Side-chain substitutions in a minibinder against a Clp protease subunit

An arginine marks one end of the helical face where this 89-residue minibinder meets its target, ATP-dependent Clp protease proteolytic subunit 2 from Treponema denticola. The target helix mixes charged and nonpolar side chains, and a short strand and nearby loops complete the site.

Target sequence: MNFINETNEEKKNKTNDDDALMQKFLNTRQIILAGEINKELSEKIVRQLLLMESLSATKPIYIYIDSPGGDADAGFAIFDMIRFIKAPVYTIGMGLVASAASIILLAASKERRFGMPNSHYLIHQPLSGIKGVATEIEIHAKELEKMRVKINKLIAEETGTDEKKVAKDTDRDCWLNAKESVEYGLISKIAKNRKDIPEK

Starting binder sequence: MRVYVRKDSVIIVINGADGLSEESIRRVFRRIIRILKRGEDGVIIEAYENQPPILDGAEDRLMREFAKLLMANGVDEIPLEFIIKDEPN

Modelled complex:
């Protein structure tokens, strides 16, 4: 069925305009990661990373993160992709970087992790409930234990912080401002303006 | 710790501010088992101590232990809900 109240030429022109706009955004090599982390956001970010890598495997990519967190598996998908591609990736915290968003922040090497002056960070894994019959509870609780250990290990490794200290800090809400985040090792530097973030 | 035991469900609220040791939590778990085996309904359990916070990740392990205890005691068909809070004192 051809539903064209528009001509075929008009549809081609709209597609070409959208492609040109997307190419301009991809050429900036800047990604805005904002909002709840879920499979939809993960796919969007991973798609941008892959496309930017195909355009250049050597020029840096910049991910600006403003997220309360969300699905840990979706967060690790982005984390893994950042480390999978050849292009260097900078992660820049802005606004709120919490939970799974802090995992994504940590995907960049320490020297490539920055924060805006007013950014704040929550490294506590939100404790939520589980429900079901006993067999379901056992399975879910076991997976929660595995995930907690995995995330605490990651934070410890990427910040240089003792794993037992990380476990204590993440057991409760641990809010860090930008300066405290430098001290903790989440970011290496506070970026007040564009020149503070390397172009190479 | 607050527990609501009903004939059709058990709701367990765990808060880091409860100040409970792992041993105390296990005692509450055993009490829940007894209530379920007796078929009691509408029982509320409240527990509070001034112990230091339990070790990181203990809640996940304790939930798993309780699930195994329910299965071992034949009361594993009742729906459970764990509500985990981390509210300051």

Every structure described here, like every gain, loss or tie, is a computational estimate and not a measurement.

That arginine, R148, initially forms a salt bridge with binder D60. The binder's second helix lies along the target helix, while its fourth strand pairs with the backbone of target I130 and G132. Each design is compared with the parent sequence, meaning the best-ranked variant up to that point.

1. Swapping in D60I is predicted to leave the binder a stronger partner for the target. The aspartate, in the second helix, pairs with target R148 and rests against L144 and E145. Isoleucine gives up the salt bridge but touches all three, along with target A141. Binder R64 also gains a salt bridge to target E138, and binder I84 a backbone hydrogen bond to target S128. A nonpolar side chain plausibly suits this patch because even its charged residues offer hydrocarbon stems to pack against. D60I is carried forward.

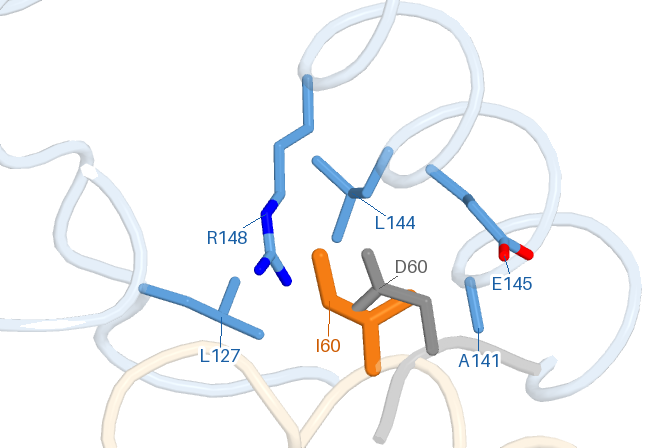
D60I beside target L127, A141, L144, E145 and R148, with the old side chain gray, the new one orange and target residues blue. Dashes in these pictures mark polar contacts in a single prediction; some don't hold up in repeat predictions, and the text doesn't count them.

2. The binder bearing G57Y is predicted to engage the target far less tightly than the parent sequence does. The loop glycine only grazes target R148 and D171. With tyrosine, the binder cannot be placed reliably, so there are no new contacts to interpret. One reasonable inference is that a large ring lacks room here. Glycine stays.

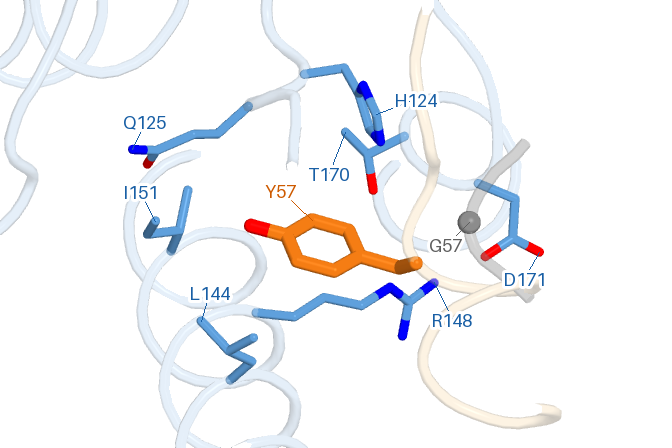
G57Y with target H124, Q125, L144, R148, I151, T170 and D171.

3. Next is I84N, probably indistinguishable from the parent sequence in computed affinity. Isoleucine, on the fourth strand, lies against target L127 and S128 and shares a backbone hydrogen bond with S128. Asparagine instead bonds to the backbone of L127. Elsewhere, binder D18 and I54 pick up polar contacts with target R172, and binder L55 meets target D171. The gains and losses appear to cancel, and I84 is retained.

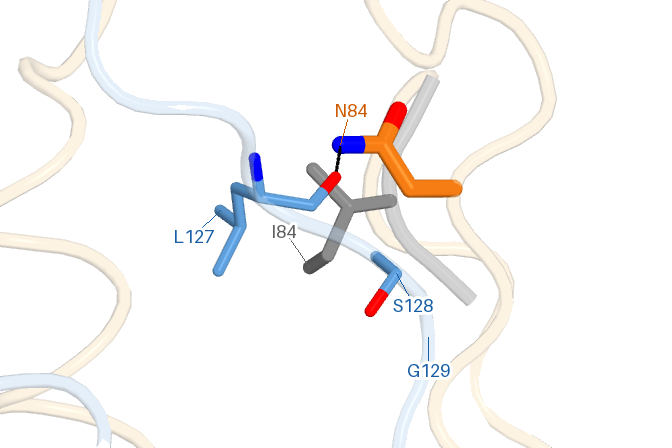
I84N with target L127, S128 and G129.

4. Swap in L70F and the modelled binder ends up binding much like the parent sequence. The leucine in the second helix sits against target A134, which the larger phenylalanine hardly reaches. Binder M71, D76 and L80 gain contacts with that alanine, while binder R64 loses its salt bridge to target E145. The extra bulk seems only to redistribute contacts, and L70 remains.

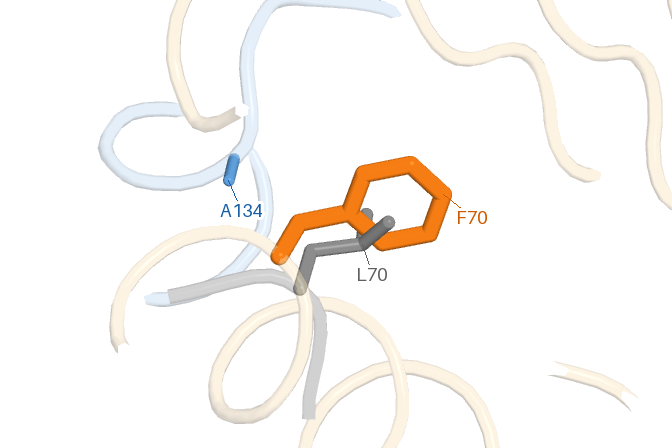
L70F with target A134.

5. Introducing D56Y and I60K together is expected to leave an about equally good binder. In the binder loop, tyrosine extends the aspartate's contact with target D171 to L127 and R172. In the helix, lysine keeps only target L144 from the isoleucine's patch and adds a hydrogen bond to the backbone of target P126. Binder R61 and D76 gain backbone hydrogen bonds, while I84 loses its own. One substitution may offset the other, but their effects cannot be separated. Neither is kept.

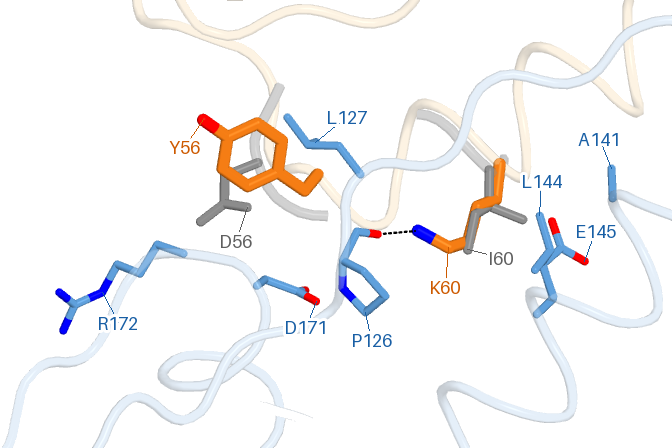
D56Y and I60K with target P126, L127, A141, L144, E145, D171 and R172.

6. The binder bearing D76P is computed to engage the target slightly more tightly than the parent sequence does. The loop aspartate only brushes target V133 and A134, whereas the proline's backbone forms a hydrogen bond with that of A134. Proline has no amide hydrogen, so its carbonyl must be the acceptor, and its rigid ring may help hold that group in place. D76P joins the parent sequence.

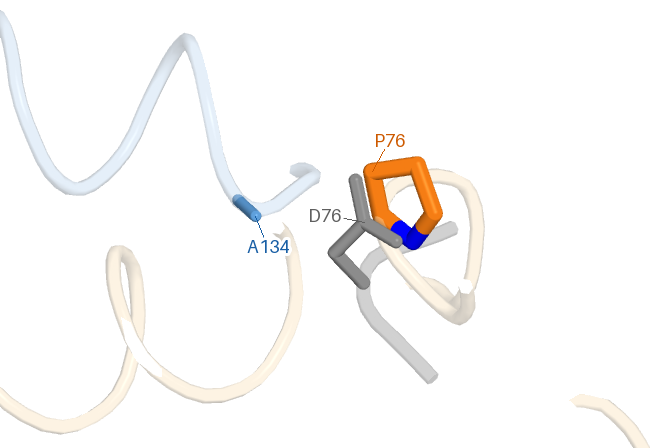
D76P with target A134.

7. Next is M71R, predicted to bind slightly more loosely than the parent sequence. Methionine, in the second helix, rests on target T135 and E138. Arginine touches target A134 and forms a salt bridge with E138, but binder R64 loses its own bridge to that glutamate. Binder P76 also loses its backbone bond, although neighboring E77 gains contacts with target V133 through T135. The new charge pair may simply displace an existing one. M71 stays.

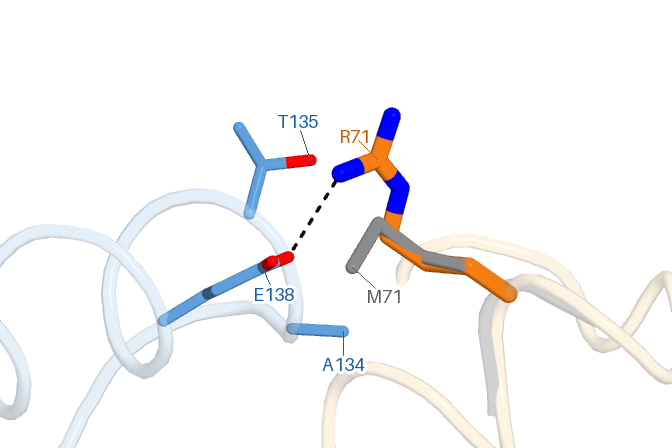
M71R with target A134, T135 and E138.

8. Swap in R64I and L80V and the design ends up a far stronger binder in the prediction. In the second helix, isoleucine keeps the arginine's contacts with target A141 and K142 but drops the salt bridges to E138 and E145. On the fourth strand, valine preserves the leucine's backbone bond to target G132 and its packing against I137. Binder E59 gains contact with target L127, and binder I84 loses its backbone bond to target S128. A compact nonpolar residue may suit the surface around A141, but the contacts do not explain so large a gain, and neither substitution can be credited alone. Both are carried forward.

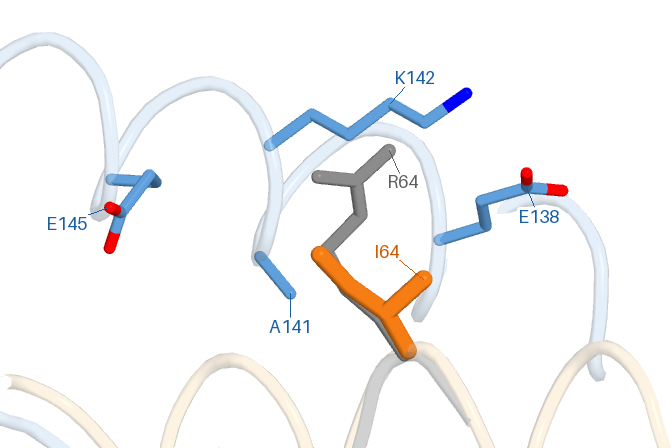
R64I with target E138, A141, K142 and E145.

9. Swapping in L55G is predicted to leave a slightly stronger binder. The loop leucine leans on target D171, and glycine all but loses that contact, which does not itself account for an improvement. Perhaps glycine lets the loop settle more easily, or leucine is a poor neighbor for a carboxylate. L55G is kept.

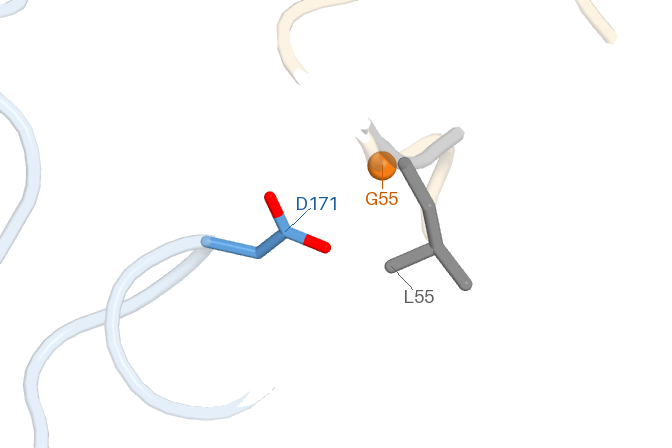
L55G with target D171.

10. The binder bearing K68R is expected to engage the target about as tightly as the parent sequence does. Both side chains reach from the second helix to target E138 and lie near the positive charge of target K142. Arginine adds a salt bridge to E138, which may be worth little where water competes for both charges. K68 remains.

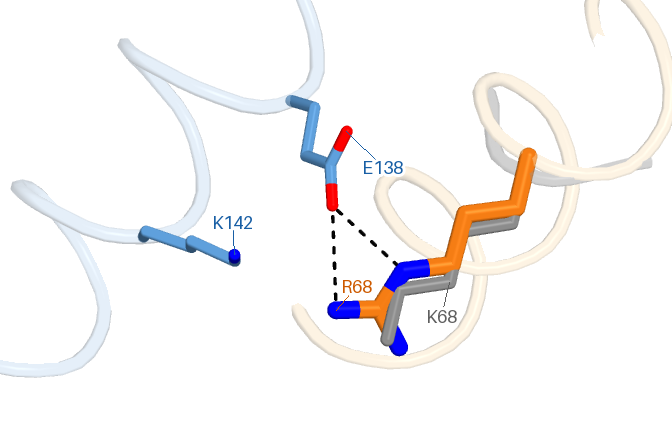
K68R with target E138 and K142.

11. Next is G16E, modelled as a looser binder than the parent sequence. The loop glycine makes only glancing contact with target R172. Glutamate bonds to R172 through its backbone but brings a negative charge near target D173. Binder I54 and D56 lose their backbone bonds to target R172 and D171, and although binder G57 gains one to D171, the charge of D56 now sits close to that aspartate. Binder V80 also slips off target I137. Charge repulsion and a disturbed loop are likely contributors, and G16 stays.

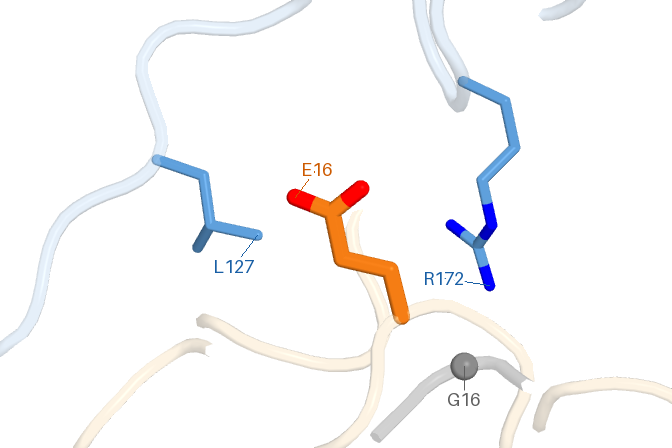
G16E with target L127 and R172.

12. Swap in G57S and the predicted binding ends up much like that of the parent sequence. Where glycine skims target Q125, R148 and D171, serine bonds to D171 through both backbone and side chain. Binder P53 and D56 gain hydrogen bonds to target R172 and H124, respectively. In exchange, binder I54 loses its bond to R172, and binder D56 and E59 lose their salt bridges. Set beside tyrosine, serine suggests that this position tolerates a small side chain without profiting from it. Glycine is retained.

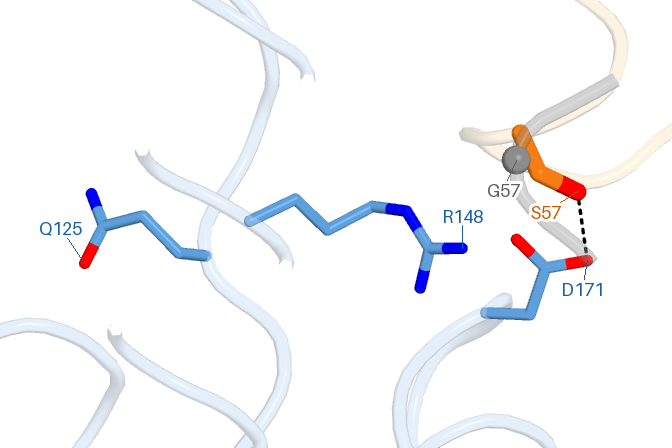
G57S with target Q125, R148 and D171.

13. Introducing K68N is computed to leave an about equally good binder. The shorter, neutral asparagine scarcely reaches target E138, but it also removes the lysine's charge from the vicinity of target K142. Binder I60 loses contact with target R148. Since lysine, arginine and asparagine rank alike, this helix position seems to contribute little overall. K68 stays.

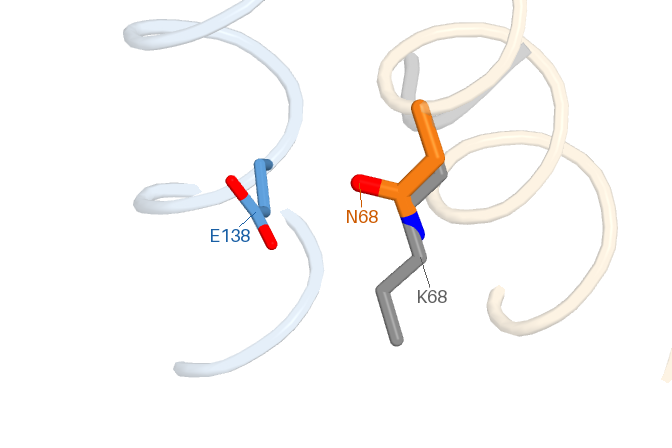
K68N with target E138.

14. The binder bearing I64R and F82W is predicted to engage the target less tightly than the parent sequence does. Arginine returns to the helix without its earlier salt bridges, loses the isoleucine's contact with target A141 and lies against the similarly charged K142. On the strand, tryptophan keeps the phenylalanine's backbone bond to target I130 but no longer touches I137. Binder I54, D56 and E59 lose polar contacts with the target arginines, although binder D18 gains a bridge to R172. Either substitution could be responsible, and neither is kept.

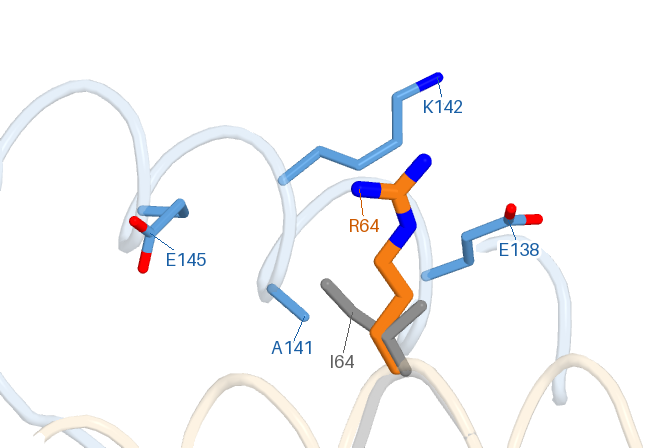
I64R with target E138, A141, K142 and E145.

The best design overall is design 9, which carries L55G, D60I, R64I, D76P and L80V. It is predicted to bind far better than the starting sequence, and its interface is modelled with confidence.

Final binder sequence: MRVYVRKDSVIIVINGADGLSEESIRRVFRRIIRILKRGEDGVIIEAYENQPPIGDGAEIRLMIEFAKLLMANGVPEIPVEFIIKDEPN

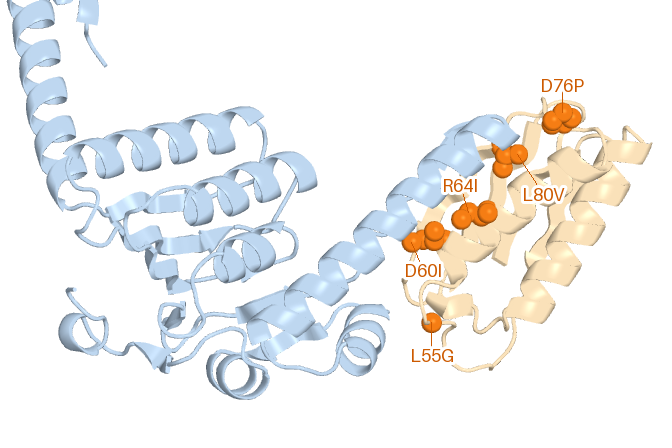
The whole final complex, with the target pale blue, the binder pale orange and the side chains that differ from the start as orange spheres.

The predictions favor a binder that lays a largely nonpolar helix face along the target helix. Binder I60 covers target L127, A141, L144, E145 and R148, and I64 meets A141 and K142, though the evidence for I64 comes only from paired substitutions. Binder M63, A67, L70 and M71 continue this face over target I130, A134 and I137, while position 68 accepts several polar side chains.

Beside the helix, the favored design pairs backbones, with binder P76, V80 and F82 bonding to target A134, G132 and I130. The nonpolar side chains of V80 and F82 also cover target I137. At the other end, acidic binder residues meet the target arginines, D56 with R148 and both E59 and D86 with R172, and glycine suits binder positions 55 and 57.

The predictions argue against a bulky ring at binder position 57, glutamate at 16, arginine at 64 combined with tryptophan at 82 and, more mildly, arginine at 71. They give no reward for an extra salt bridge to target E138, and favor nonpolar packing that leaves the surrounding loop contacts intact.